# A minibinder against an HTH arsR-type domain

An arginine stands out on a helix of the target, an HTH arsR-type domain-containing protein, offering a positive charge at the end of a long side chain. Nearby lie glutamines, prolines and a valine, so the site mixes polar and nonpolar surface. The binder is a 91-residue minibinder. All structures here, and all verdicts on whether a substitution helps, harms or leaves binding unchanged, are computed rather than measured.

Target sequence: MDTDTGYIAAGELLKALAAPLRIGIVTELAAGPRCVHELVDALGAPQPLISQHLRVLRGANVVHGARRGREIAYSLTDDHIARIVADAVSHATEGSSHPARVGS

Starting binder sequence: PSEEAKKEIEKIIKEFAEKYGVSYSFVKQYVEVYLEQIINEGVSAESLAKKFVEDLPDYGHEPIENVKFESDEELIEAFKELLERGARILQ

A model of the two together, with the target as the first chain:
């Protein structure tokens, strides 16, 4: 078993995900393909920053761009990436939110 | 940055947008982000200008269809010059 290769690959994936805006982009793309202007609107960040982070995600094979009419639509390469990010967000917010139950 | 520098930057953005038929707000977003990278991080204006032109399809613009230039290389050089002028104004 080539465990060192697996650890290296997982480390590179986690490095590519290690920015709040990249977490946000992956979260948006988990719901389906998006064009850059849709990511700009959803995340409230200027397009040059979104495009910069998409280049990082593309270089790490986390996202894929394909032409759709006049635009480029981005999507996740693998559903596992969406689950990893969702679990990380879920875990990180676990201790800071505690829904109060209100009786009716 | 002084009020005079801000006005001068806005003027060169407006001139570029009008000349090449590209949205003022789109150009302004790029200039503001890219000038910070040039001044504070030493990133080359040429590399950033190439990324500006690469990003045009993502915004639904077709530079050849709607603009007054013949090639991506012309637009790259024009935007590079805009960034270099902006950096000089802010120094």
């Amino acid at each position: 078993m080539d465990t060192d290769t697996g650890y290296i690959a997982a480390g590179e994936l986690l490095k590519a995900l290690a920015a709040p805006l990249r977490i946000g982009i992956v979260t948006e793309l988990a719901a389906g393909p998006r064009c850059v202007h849709e990511l700009v609107d959803a995340l409230g960040a200027p397009q040059p920053l979104i495009s910069q982070h998409l280049r990082v995600l593309r270089g790490a094979n986390v996202v894929h761009g394909a032409r759709r009419g006049r635009e480029i639509a981005y999507s996740l390469t693998d559903d596992h990436i969406a689950r990893i990010v969702a679990d990380a967000v879920s875990h990180a917010t676990e201790g800071s939110s505690h829904p109060a139950r209100v009786g009716s | 940055p002084s009020e005079e520098a801000k006005k001068e930057i806005e003027k060169i953005i407006k001139e570029f947008a009008e000349k090449y038929g590209v949205s003022y707000s789109f150009v302004k977003q790029y200039v503001e982000v890219y000038l910070e990278q040039i001044i504070n991080e030493g990133v080359s204006a040429e590399s950033l200008a190439k990324k500006f032109v690469e990003d045009l399809p993502d915004y639904g613009h077709e530079p050849i269809e709607n603009v007054k230039f013949e090639s991506d290389e012309e637009l790259i050089e024009a935007f590079k010059e805009l960034l270099e002028r902006g950096a000089r104004i802010l120094q």

The starting binder meets the target through its second and third helices. On helix 2, F26, Q29, Y30, V33 and Q37 face target Q47, P48, L49 and Q52. On helix 3, K51, E54 and D55 gather around the arginine, target R55, while binder D58 and Y59 rest against target V36 and Q47, respectively. Each candidate makes one substitution in the running best, which is initially this design.

## The end of helix 3 and the adjoining loop

H61P leaves predicted affinity about where it was. Binder H61 sits in the loop after helix 3 with no lasting hold on the target, and the proline only grazes target R70. Neither side chain appears to contribute much, and the substitution is not kept.

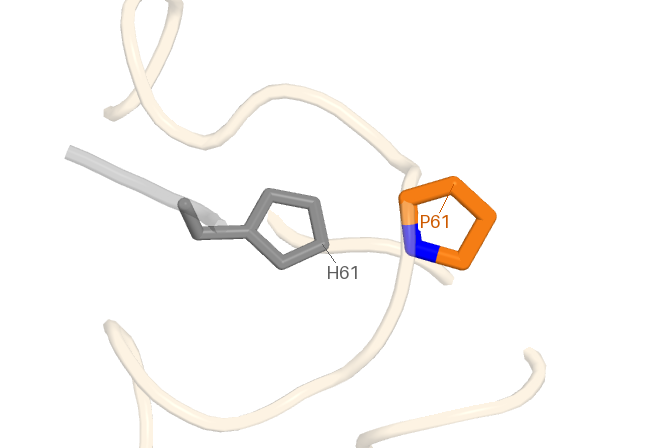
Binder substitution H61P, with the old binder laid onto the new pose and no target residue near enough to draw; close-ups show the old side chain in gray, the new one in orange and any target residues in blue. Dashes in these pictures mark polar contacts in a single prediction; the discussion ignores those that don't recur across predictions.

D58A, in helix 3, also ranks level with the running best. The aspartate lies against target V36, whereas the alanine just brushes target R70 and E71. A carboxylate is a poor partner for a nonpolar valine, which may be why giving up that contact costs so little. The binder retains D58.

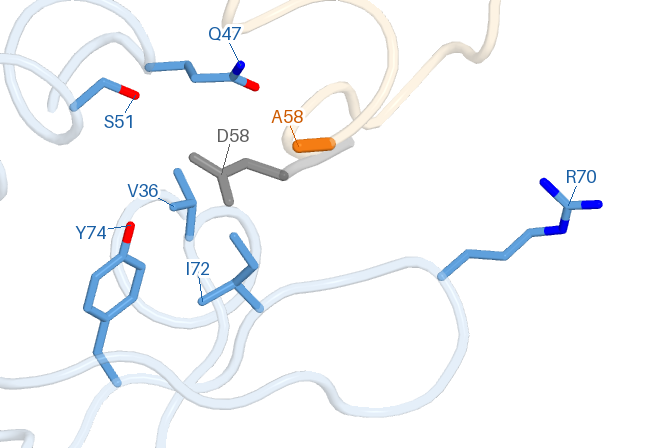
Binder substitution D58A with target V36, Q47, S51, R70, I72 and Y74.

## The facing surfaces of helices 2 and 3

With Y34M in helix 2, the design is less likely to bind, by the model. The tyrosine makes only glancing contact with target P48, yet the methionine variant cannot be placed reliably on the target. So light a contact does not explain the loss, though the ring may help support the binder's own structure. Y34 stays.

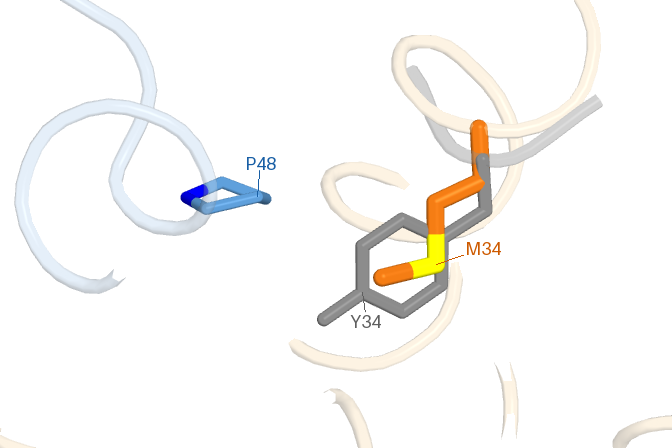
Binder substitution Y34M beside target P48.

E54R, in helix 3, is expected to reduce affinity. Binder E54 forms a salt bridge with target R55, and after the charge reversal the model finds no dependable arrangement of the complex. The likely cause is that an attraction gives way to repulsion between arginines. The glutamate is kept.

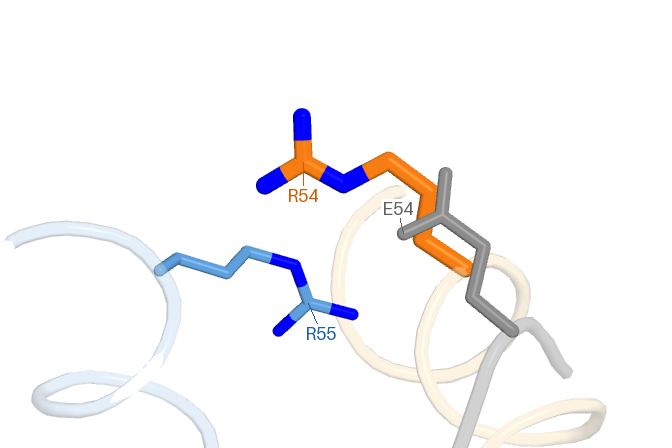
Binder substitution E54R beside target R55.

Q29H, in helix 2, ranks worse. The glutamine hydrogen-bonds to the backbone of target Q47, while the histidine variant has an uncertain position on the target. Histidine can form hydrogen bonds too, but its rigid ring may not reach a backbone group as a flexible amide does. This candidate is set aside.

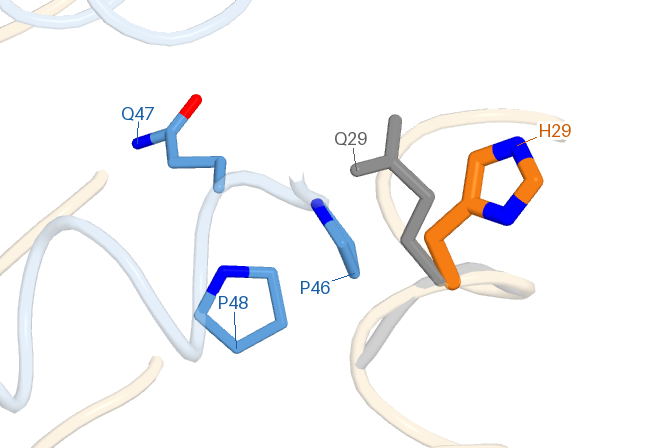
Binder substitution Q29H, with the variant laid onto the earlier design's pose, near target P46, Q47 and P48.

Q37S, further along helix 2, brings no real change in predicted affinity. The glutamine's hydrogen bond to target Q52 disappears, and the shorter serine finds no regular partner. Elsewhere, binder D58 gains a salt bridge with target R58, and binder Q29 and Y59 settle against target Q47 and V36, respectively. In return, binder Y30 loses its packing against target Q47, binder E54 its salt bridge with target R55, and binder D55 its hydrogen bond to target S51. Gains and losses may roughly cancel, and the running best stands.

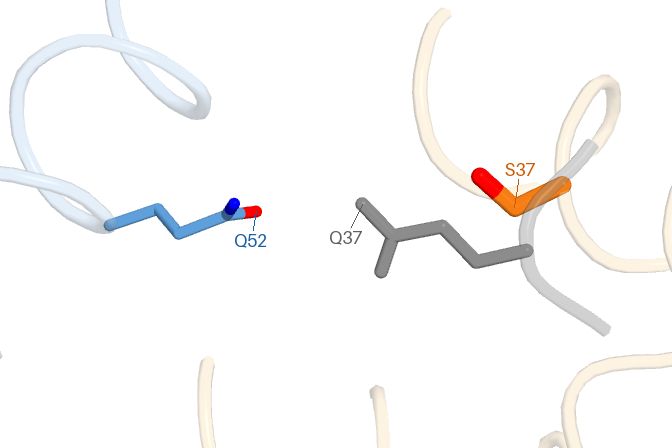
Binder substitution Q37S beside target Q52.

After F26T, also in helix 2, the design is about as likely to bind as before, by the model. The phenylalanine leans on target Q47, a contact the smaller threonine does not maintain. The hydrogen bond to target S51 passes from binder D55 to binder D58, and binder Q37 lets go of target Q52. The ring seems dispensable in this pose, but the starting design remains the running best.

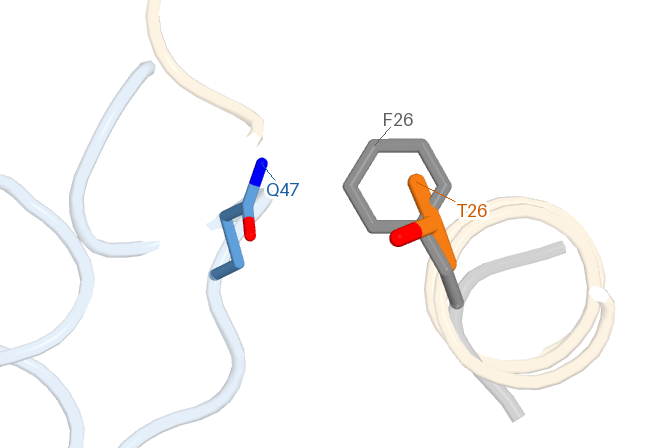
Binder substitution F26T beside target Q47.

## The loop after helix 3 and the middle of helix 2

With P63A, predicted affinity rises sharply. Neither proline nor alanine at this loop position keeps up a contact with the target, but the binder's pose shifts. Binder Y59 now nestles against target V36 and S51 and hydrogen-bonds to target Y74, while binder D58 leaves target V36.

The effect therefore looks indirect. Proline restricts the backbone, and removing it may let the loop relax so that helix 3 seats differently, with an aromatic ring covering the valine in place of a carboxylate. P63A is carried forward in the new running best.

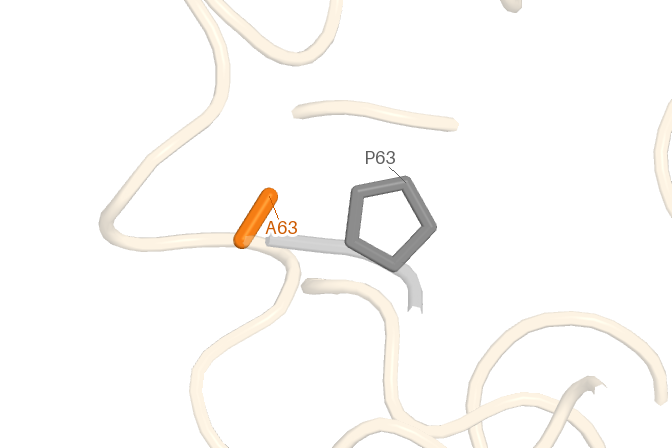
Binder substitution P63A, with the old binder laid onto the new pose and no target residue close enough to draw.

Y34Q, made on that background, ranks far worse. Binder Y34 now only skims target Q52, and with glutamine no trustworthy complex emerges. Again the contacts do not account for the drop. Since both a nonpolar and a polar flexible side chain fall short here, the tyrosine's ring shape or bulk may be what matters. Y34 is retained.

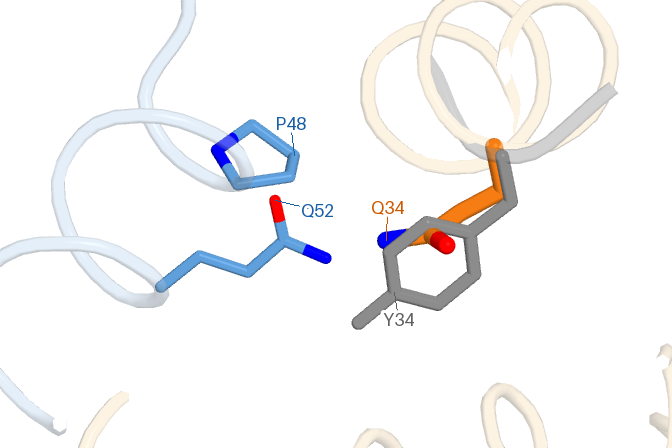
Binder substitution Y34Q, with the variant laid onto the earlier design's pose, near target P48 and Q52.

## Helix 3 opposite target R55

K51E is expected to enhance affinity. The binder's lysine lies along target R55, placing like charges near each other. Glutamate preserves that packing and adds a salt bridge with the arginine and a hydrogen bond to target Q52. Turning a probable repulsion into an attraction, beside the already acidic binder E54 and D55, plausibly explains the gain. The running best now carries P63A and K51E.

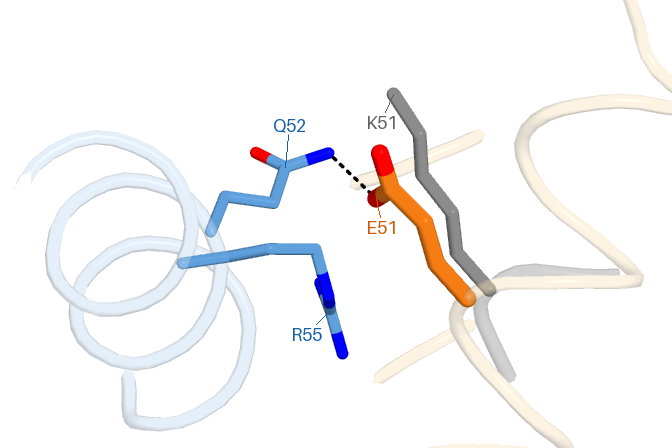
Binder substitution K51E with target Q52 and R55.

Shortening that acid with E51D leaves the ranking essentially unchanged. Aspartate keeps the packing and salt bridge with target R55, and has a backbone hydrogen bond to that residue in place of the bond to target Q52. Binder Y30 stops packing against target Q47, as does binder H61 against target R70. Charge seems to count for more than reach at this position. E51 remains in the running best.

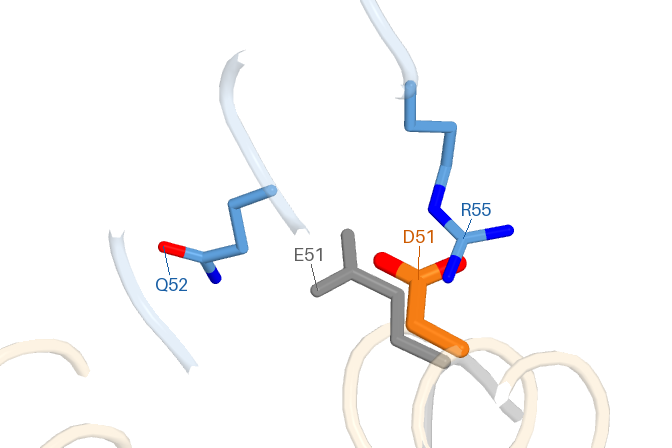
Binder substitution E51D with target Q52 and R55.

Predicted affinity falls with E51M. Methionine still lies against target R55 and makes a backbone hydrogen bond to it, but the salt bridge is gone. So are the hydrogen bond to target Q52 and the packing of binder Y30 against target Q47. The aspartate variant gives up those latter contacts without penalty, which points to the negative charge as the useful feature. The methionine is not kept.

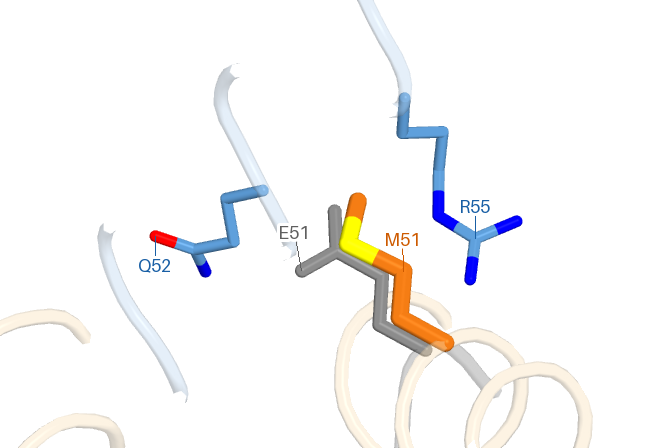
Binder substitution E51M with target Q52 and R55.

## Binder loops and the surface around target Q47

E62N, in the loop after helix 3, makes no appreciable difference to predicted affinity. The glutamate has no persistent target partner, and the asparagine merely brushes target R70. As at binder position 61, a fleeting approach to this arginine seems to add little. The running best keeps E62.

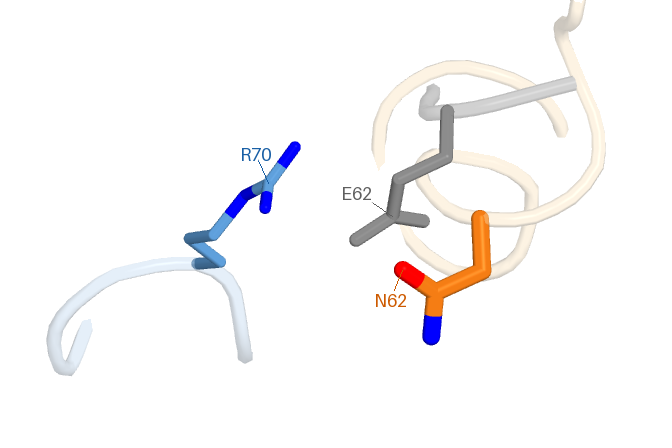
Binder substitution E62N beside target R70.

Y30K, in helix 2, makes the design far less likely to bind, by the model. The tyrosine hydrogen-bonds to target Q47 and lies across both that residue and target P48. With lysine, the binder has no convincing placement. A flexible, charged chain probably cannot replace a flat ring against proline, and burying its charge would be costly. The substitution removes ring and hydroxyl together, so their separate contributions are unknown. Y30 stays.

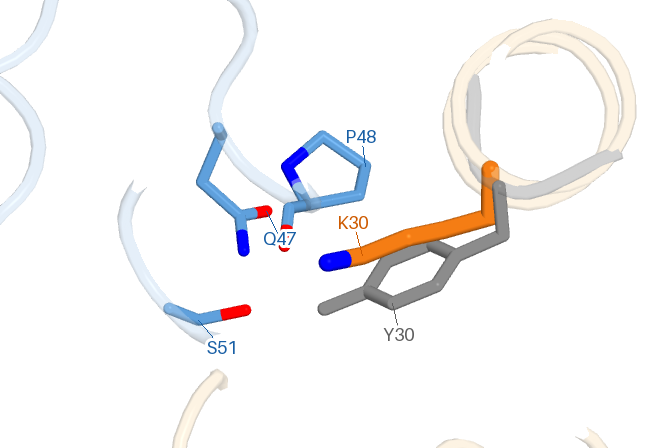
Binder substitution Y30K, with the variant laid onto the earlier design's pose, near target Q47, P48 and S51.

Y59F, in helix 3, ranks better. Going into this candidate, binder Y59 rests against target V36, Q47 and S51, and its earlier hydrogen bond to target Y74 is no longer evident. Phenylalanine keeps the contacts with target V36 and Q47 but not S51, and binder H61 comes away from target R70. A hydroxyl shielded from water without a bonding partner carries a cost, so removing it while keeping the ring may suit this partly nonpolar patch. Y59F joins P63A and K51E in the running best.

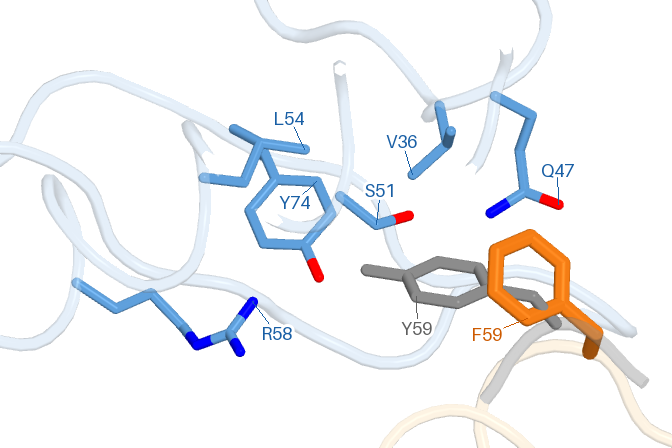
Binder substitution Y59F with target V36, Q47, S51, L54, R58 and Y74.

S23D, in the loop before helix 2, is expected to reduce affinity. Neither side chain engages the target consistently, but contacts along the helix rearrange. Binder F26 gains packing against target Q47, binder Q29 a hydrogen bond to that residue's backbone, and binder V33 contact with target L49. Meanwhile binder Y30 loses its hydrogen bond and packing with target Q47, and binder Y34 parts from target Q52. The new contacts may not make up for loosening these tyrosines. The substitution is dropped.

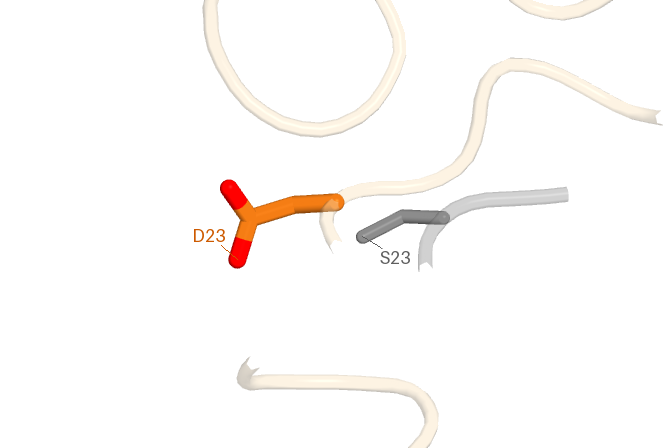
Binder substitution S23D, with no target residue close enough to draw.

## The whole interface

The best design overall carries K51E, Y59F and P63A. It ranks far better than the start, and its interface is predicted with confidence.

Final binder sequence: PSEEAKKEIEKIIKEFAEKYGVSYSFVKQYVEVYLEQIINEGVSAESLAKEFVEDLPDFGHEAIENVKFESDEELIEAFKELLERGARILQ

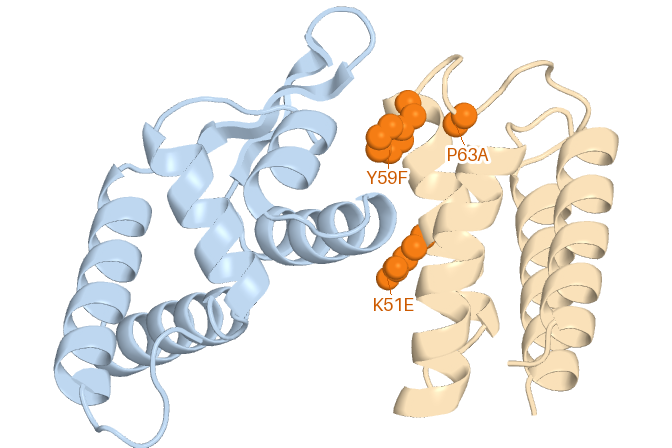
The whole final complex, with the target in pale blue, the binder in pale orange and the side chains changed by K51E, Y59F and P63A as orange spheres.

The predictions favor an acidic face opposite target R55, where binder E51, E54 and D55 all form salt bridges. Glutamate and aspartate serve about equally at binder position 51. Lysine or methionine there, and arginine at position 54, are best avoided.

Around target V36, Q47 and P48, they favor aromatic rings: tyrosine at binder position 30, and phenylalanine over tyrosine at 59. Binder Y34, which ends up against target Q52, is preferred to methionine or glutamine, and binder Q29, now against target P48, was preferred to histidine in the starting pose. Completing the interface, binder V33 covers target P46 and P48, binder Q37 hydrogen-bonds to target Q52, and binder D58 meets target I72, although positions 37 and 58 tolerate smaller residues in the starting design.

Away from direct contact, the predictions favor alanine over proline at binder position 63 and serine over aspartate at 23, probably because these loops influence how the helices sit. Above all, they favor keeping the rings of binder Y30 and Y34 against the target and meeting its R55 with negative charge.